# A minibinder for a DUF3806 domain-containing protein

The target is a DUF3806 domain-containing protein from Bacteroidota, possibly a single domain of it. Its site combines helices, loops and a strand, presenting both hydrophobic and charged side chains to a 91-residue minibinder.

Target sequence: MKLFNRLFGTNKKDNNGPMPTRNLNLQFTPTPNNGLNFALQFRHVVKENDDIDLDFSVESLKFIDLFLQRFKDEGLTVNDFAETIFIAGCYVGQVMVENCKAEWIKQDETNLPNGITMMPIVIKLQNGTITDPIAKAFKRFYNGNEDNISFYFQVFTEEKIKM

Starting binder: MSSSKFLASREFKAKSGIRLELSMYRVNGEYKFVLFIIKPGRSDPDVVVEDSDEVFERLLERLSEFYGLSDEEVAELRAIYEEIKRRGRRR

Predicted starting complex, target first:
């Protein structure tokens, strides 16, 4: 109950937290069908900026951690970088779809009270577990390596990343 | 129109400082469990939603491995999960 209230109606300091405080300018409507399109957009961004061909492999998640850390280190804020963080999170979710038989669903298809999950699309894993990789990407950027995406993936998908 | 009803919740704090809040809901006639995982000194949770005992047990094994929970802490979490189910099903 206490955490529920914090998520649903008490977050008055959102410019001091990992979530953006402005509307996002997304190229696609954030529907489950477009989860892949956002992930491909991120792949394109990475190809243009780093000349790296992301392949939706589990191993590629290490690059997501490095990518987000680099721009955090350059001094960008969440609001400065929000759209890129969003599509990076979609890439993480699409890795789950491609490797773990997960699926994108709309937040309201969870049938849970608003604010339990933070993003308009979330991942449903094969075992029925629901997780929010887009929110995790925002936390990784804002908080740093303590919200490591590779570790998050291992904990929530039952897949281990080969070290 | 979907409907959901909060039934029960309990908090657990591990010696490592990780906090867990397990909540039970009834959603369209079915029970769902929301687990919030909160790292030390933080208020922003990672969220997991699950709907079966098997999924909870597998998650508990992963939490134990990755967050270093003791056997006693794992047993306490199981007890909390069972208590939440009892309390929630009385509603």
């Amino acid at each position: 109950m206490k955490l529920f209230n914090r998520l649903f109606g008490t977050n008055k300091k959102d410019n001091n937290g990992p979530m953006p405080t402005r509307n996002l300018n997304l190229q696609f409507t954030p529907t489950p069908n477009n989860g892949l399109n956002f992930a491909l957009q991120f792949r394109h961004v990475v190809k243009e900026n780093d000349d790296i061909d992301l392949d939706f492999s589990v191993e590629s998640l290490k690059f997501i951690d490095l990518f987000l850390q680099r721009f955090k280190d350059e001094g960008l804020t969440v609001n400065d970088f929000a759209e890129t963080i969003f599509i990076a999170g979609c890439y993480v979710g699409q890795v789950m779809v491609e490797n773990c038989k997960a699926e994108w669903i709309k937040q309201d298809e969870t049938n849970l009270p608003n604010g339990i999950t933070m993003m308009p699309i979330v991942i449903k894993l094969q075992n029925g577990t629901i997780t929010d990789p887009i929110a995790k990407a925002f936390k990784r950027f804002y908080n740093g390596n303590e919200d490591n995406i590779s570790f998050y993936f291992q904990v929530f998908t039952e897949e281990k990343i080969k070290m | 129109m979907s409907s959901s009803k909060f039934l029960a919740s309990r908090e657990f704090k591990a010696k490592s400082g990780i906090r867990l809040e397990l909540s039970m809901y009834r959603v369209n006639g079915e029970y769902k469990f929301v687990l919030f995982i909160i790292k030390p000194g933080r208020s922003d949770p990672d969220v997991v939603v699950e709907d079966s005992d098997e999924v909870f047990e597998r998650l508990l094994e992963r939490l134990s491995e990755f967050y270093g929970l003791s056997d006693e802490e794992v047993a306490e979490l199981r007890a909390i999960y069972e208590e939440i189910k009892r309390r929630g099903r009385r509603r």

All structures and changes in binding described here are predicted, not measured. Each candidate makes one change to the running best and is compared with it.

## P45L

Problem: The binder's loop residue Pro45 makes a backbone hydrogen bond to target Lys139. Does P45L improve affinity?

Solution: No, predicted affinity is about steady, and proline stays. Leucine keeps the same bond, which plausibly depends little on the side chain. Contacts come and go elsewhere with no clear net effect.

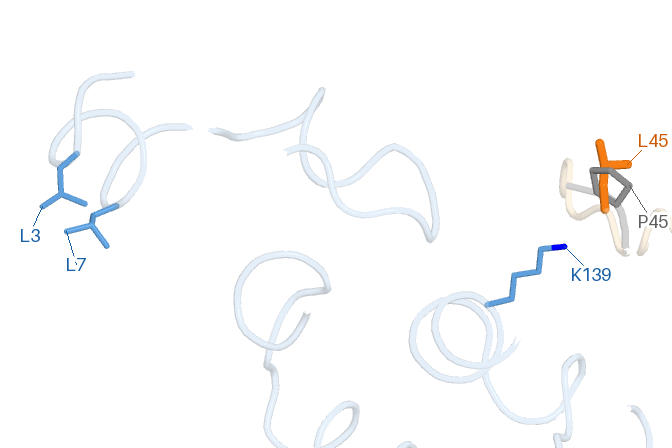
P45L, with the old side chain gray, the new one orange, and target Leu3, Leu7 and Lys139 blue. These views use one predicted model apiece and draw its polar contacts as dashes; the text counts only contacts that most of the models share.

## E21Y

Problem: Glu21, on the binder's second strand, only grazes target Leu3. Is the E21Y variant a stronger binder?

Solution: No, it is predicted to bind about as well, and the change is set aside. Tyrosine finds no lasting partner, suggesting that this position is peripheral.

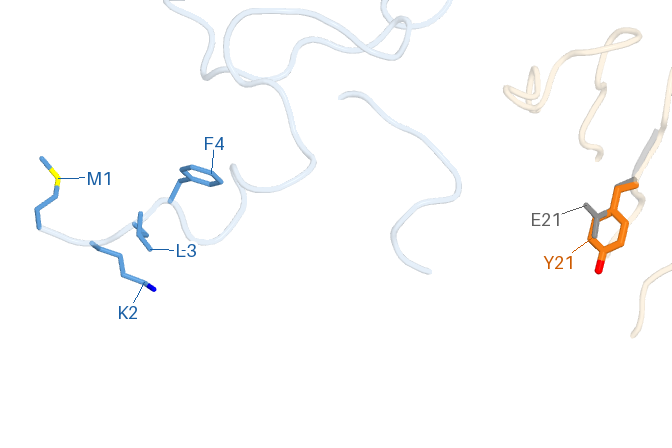
E21Y beside target Met1, Lys2, Leu3 and Phe4.

## E50M

Problem: Glu50, on the binder's fourth strand, has no stable target contact. Could E50M cost the binder some grip?

Solution: No, the modelled grip tightens, and this becomes the running best. Methionine has no stable contact either. Elsewhere, binder Val47 gains packing against target Ile116, while binder Ser2 loses its packing against target Asn111. The benefit may be indirect; the contacts do not clearly explain it.

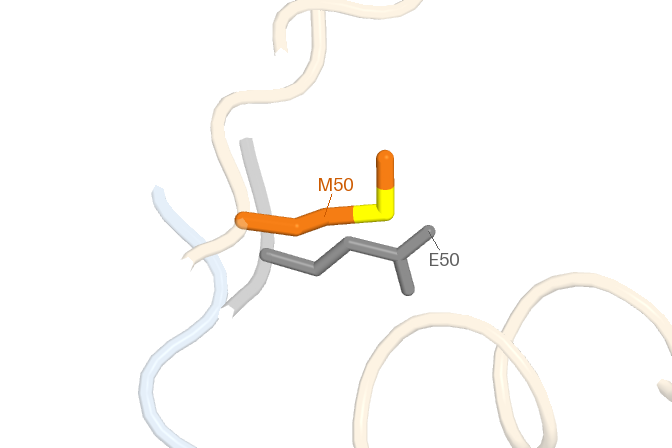
E50M, with no target residue near enough to draw.

## E65Y

Problem: Glu65, on the binder's first helix, forms a salt bridge with target Lys160. Does E65Y improve affinity?

Solution: Yes, predicted affinity improves, and the change is carried forward. Tyrosine rests against target Ile161, binder Arg62 gains a hydrogen bond to the backbone of target Val155, and binder Ser2 regains its packing. Together these may be worth more than a salt bridge that competes with water.

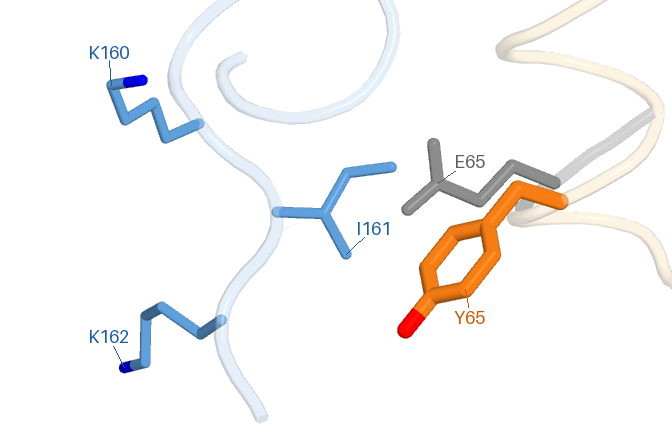
E65Y near target Lys160, Ile161 and Lys162.

## F66E

Problem: Phe66, on the same binder helix, nestles against Phe151, Gln154 and Val155 of a target helix. Is the F66E variant a stronger binder?

Solution: No, it is predicted to be far weaker, so phenylalanine stays. The binder cannot be placed reliably, leaving its new contacts unknown. A likely cause is the cost of putting a charge against a largely hydrophobic patch.

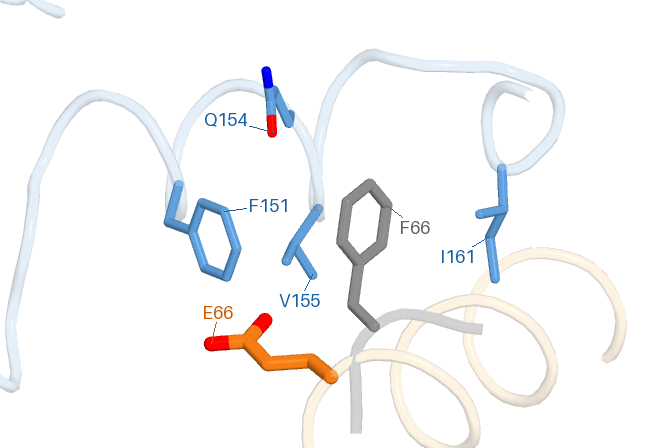
F66E with target Phe151, Gln154, Val155 and Ile161.

## F66V

Problem: The ring of binder Phe66 spans target Phe151, Gln154 and Val155. Could F66V, with its smaller hydrophobic side chain, loosen the grip?

Solution: Yes, the computed grip loosens greatly, and the running best stands. Valine reaches only Phe151, and binder Leu59 loses contact with target Phe156. Hydrophobic character alone appears insufficient here.

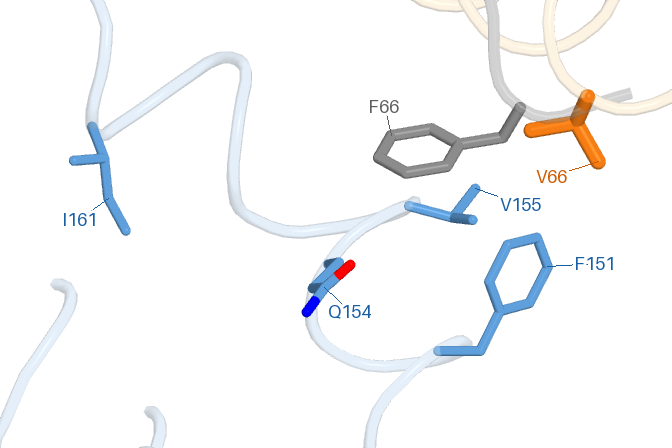
F66V facing target Phe151, Gln154, Val155 and Ile161.

## V48A

Problem: Val48, on the binder's fourth strand, touches target Thr129 and Phe156. Does V48A improve affinity?

Solution: Yes, predicted affinity improves, giving a new running best. Alanine keeps only the Phe156 contact, but its neighbours gain: binder Val47 makes a backbone hydrogen bond to target Thr131, while binder Asp44 and Asp46 meet target Lys139 and Phe156, respectively. Although some packing is lost elsewhere, the smaller side chain may let the strand settle closer.

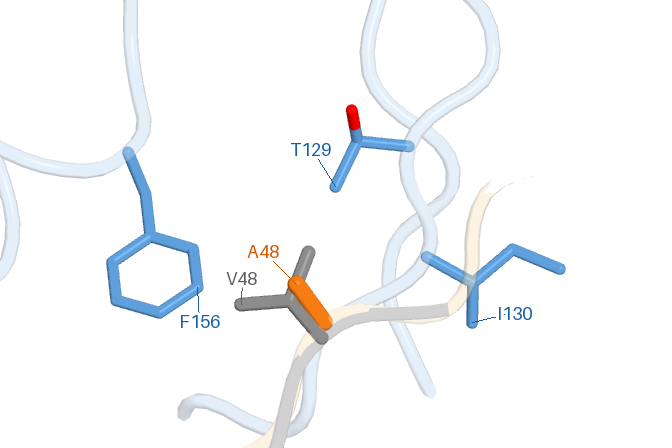
V48A beside target Thr129, Ile130 and Phe156.

## S4L

Problem: Ser4, in a loop near the binder's amino terminus, lightly brushes target Asn111, Leu112 and Pro113. Is the S4L variant a stronger binder?

Solution: No, it is predicted to be weaker, and serine stays. Leucine does lie against target Leu112 and Pro113, so the contacts leave the decline unexplained. Added packing need not make a better design.

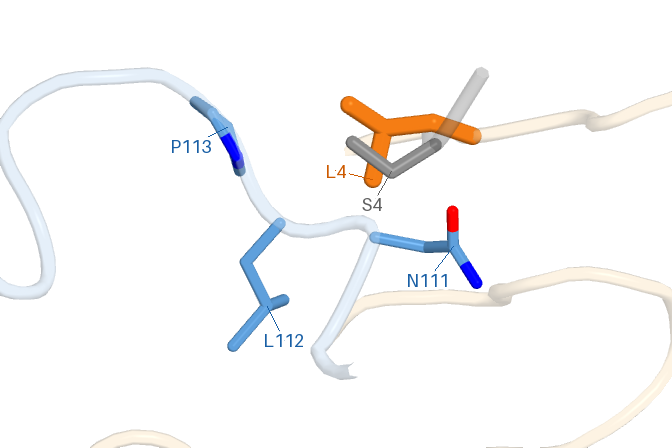
S4L alongside target Asn111, Leu112 and Pro113.

## M50S

Problem: Binder Met50 now just skims target Thr129. Could M50S cost the binder some grip?

Solution: Yes, the modelled grip loosens sharply, and methionine is retained. Serine has no lasting target contact, and the salt bridge from binder Arg58 to target Glu158 disappears, along with some packing by binder Asp46 and Arg62. Since methionine outperforms both glutamate and serine, a long nonpolar side chain may help position the binder's strand and helix.

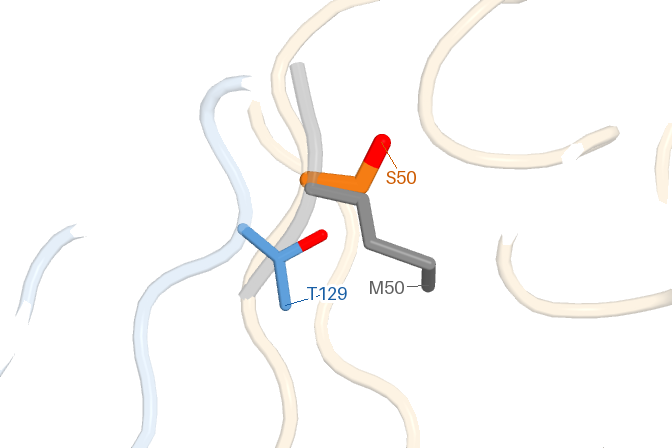
M50S near target Thr129.

## F66E in the Ala48 background

Problem: With Ala48 in the binder, its Phe66 still covers target Phe151, Gln154 and Val155. Does F66E improve affinity in this setting?

Solution: No, predicted affinity again drops steeply, and the change is left out. Glutamate touches Phe151 and Val155, but binder Arg62 loses its hydrogen bond and packing with target Thr157. The nonpolar patch probably cannot repay a carboxylate for the water it sheds.

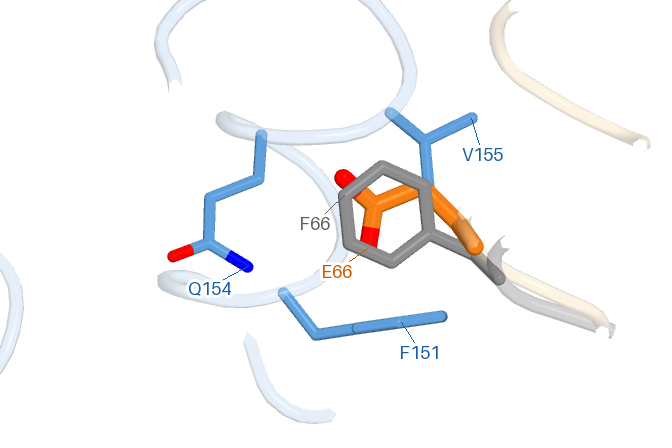
F66E against target Phe151, Gln154 and Val155.

## R62E

Problem: Arg62, on the binder's first helix, hydrogen-bonds to the backbone of target Gln154, Val155 and Thr157 and lies along Thr157 and Glu158. Is the R62E variant a stronger binder?

Solution: No, it is computed to be much weaker, so arginine stays. Glutamate forms a salt bridge with target Lys160 but loses the backbone bonds. Arginine likely suits this spot because it can donate hydrogen bonds to the free carbonyls at a helix end, which glutamate cannot.

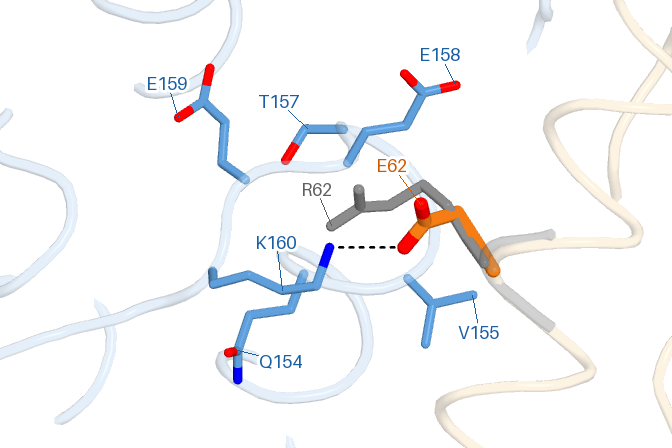
R62E with target Gln154, Val155, Thr157, Glu158 and Lys160.

## Y67L

Problem: Tyr67, on the same binder helix, leans on target Phe151 and Val155. Could Y67L loosen the grip?

Solution: Yes, the predicted grip is far looser, and tyrosine is kept. Leucine makes no steady target contact, and binder Asp46 parts from target Phe156. The shorter side chain seems unable to reach the patch that the ring covers.

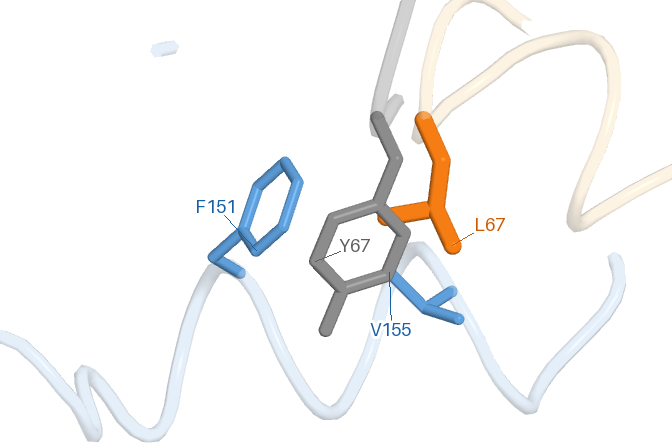
Y67L opposite target Phe151 and Val155.

## A48S

Problem: The methyl group of binder Ala48 sits against target Phe156. Does A48S improve affinity?

Solution: No, predicted affinity falls a long way, and alanine remains. Serine still touches Phe156, and binder Ser4 and Val34 even gain contacts, so lost contacts are not the explanation. Burying a hydroxyl without a hydrogen-bond partner may be the cost.

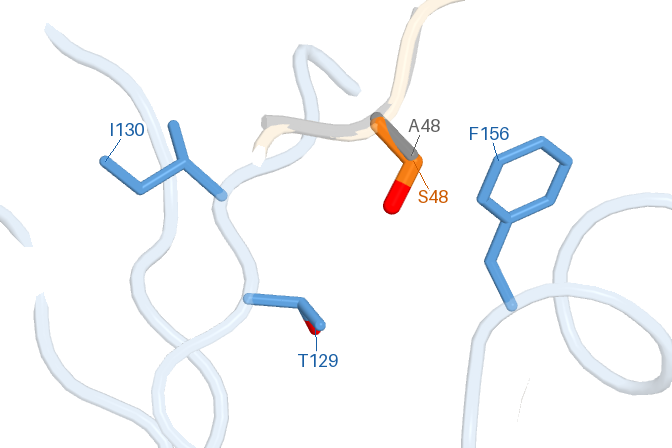
A48S next to target Thr129, Ile130 and Phe156.

## F66I

Problem: Binder Phe66 lies across target Phe151, Gln154 and Val155. Is the F66I variant a stronger binder?

Solution: No, it is expected to be far weaker, and the running best holds. Isoleucine reaches only Val155, while binder Ile37 loses target Phe156, binder Tyr67 loses target Val155, and binder Arg62 loses its bond to target Gln154. As with valine, a branched side chain seems a poor substitute for a broad, flat ring.

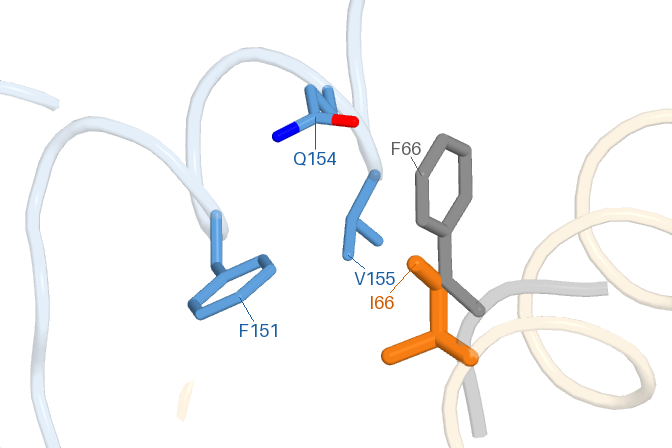
F66I beside target Phe151, Gln154 and Val155.

## V27F

Problem: Val27, on the binder's second strand, touches Asn111 in a target loop. Could V27F cost the binder some grip?

Solution: Yes, the modelled grip loosens, and valine stays. Phenylalanine touches the same residue, and binder Val34 gains contact with target Leu112. The contacts offer no clear reason, though the added bulk finds no new partner.

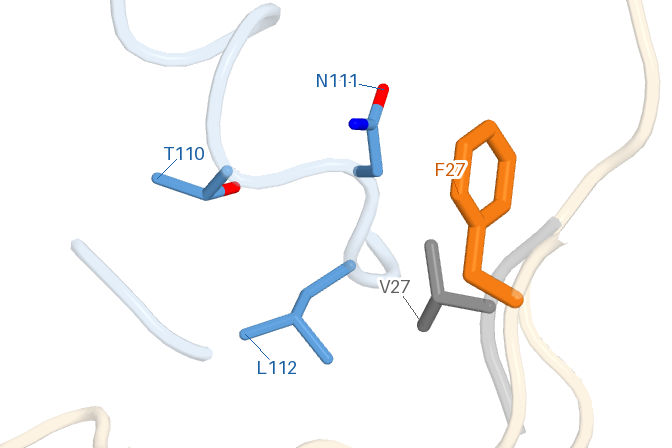
V27F near target Thr110, Asn111 and Leu112.

## D46G

Problem: Asp46, on the binder's fourth strand, forms salt bridges with target Lys136 and Lys139. It also presses against the target's Lys136 and Phe156, close to its like-charged Asp147. Does D46G improve affinity?

Solution: No, predicted affinity drops heavily, and aspartate is kept. No reliable bound arrangement emerges. Removing the carboxylate presumably forfeits both salt bridges, and glycine may also destabilize the strand.

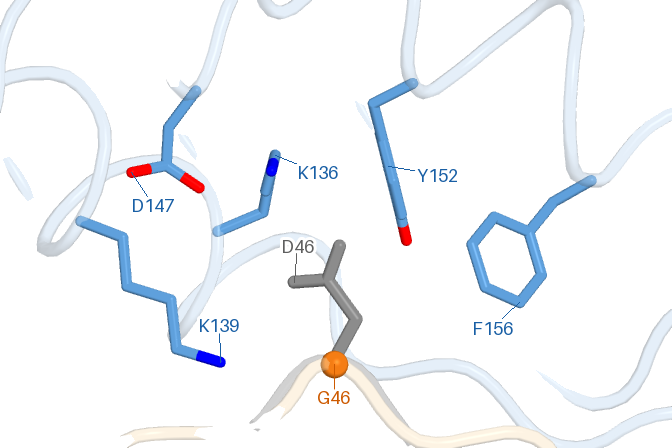
D46G among target Lys136, Lys139, Asp147, Tyr152 and Phe156.

## The resulting design: V48A, E50M and E65Y

The best design overall carries V48A, E50M and E65Y. It is predicted to bind far better than the start, and its interface is modelled with confidence.

Final binder: MSSSKFLASREFKAKSGIRLELSMYRVNGEYKFVLFIIKPGRSDPDVAVMDSDEVFERLLERLSYFYGLSDEEVAELRAIYEEIKRRGRRR

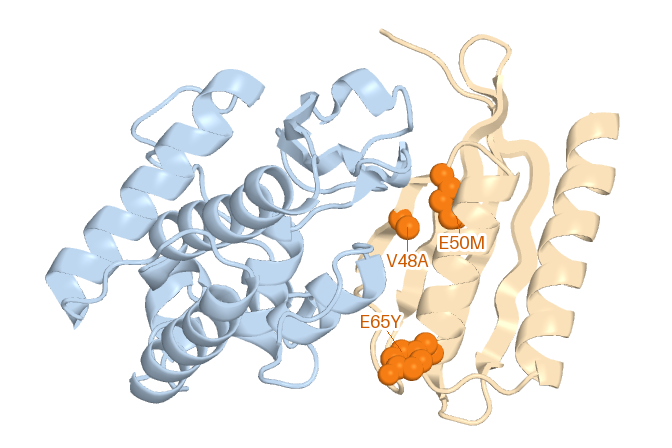
The final complex, with the target pale blue, the binder pale orange and the changed side chains as orange spheres.

## What this target wants from a binder

On the binder's helix, the predictions favor aromatic rings, Phe66 and Tyr67, over target Phe151 and Val155, with Arg62 bonding to the backbone where that target helix ends. They also prefer tyrosine to glutamate at binder position 65, although its contact with target Ile161 does not persist in the final design.

On the binder's fourth strand, they favor acidic Asp46 facing target Lys136 and Lys139, small nonpolar Ala48 against target Phe156, and long nonpolar Met50, probably as indirect support. Binder Val47 and Val49, which no candidate varies, add backbone hydrogen bonds to target Thr131 and Ile130.

The predictions argue against an acidic or smaller branched residue at binder position 66, leucine at 67, charge reversal at 62, glycine at 46 and serine at 48 or 50. They also discourage extra hydrophobic bulk at binder positions 4 and 27, beside the target's Asn111 loop.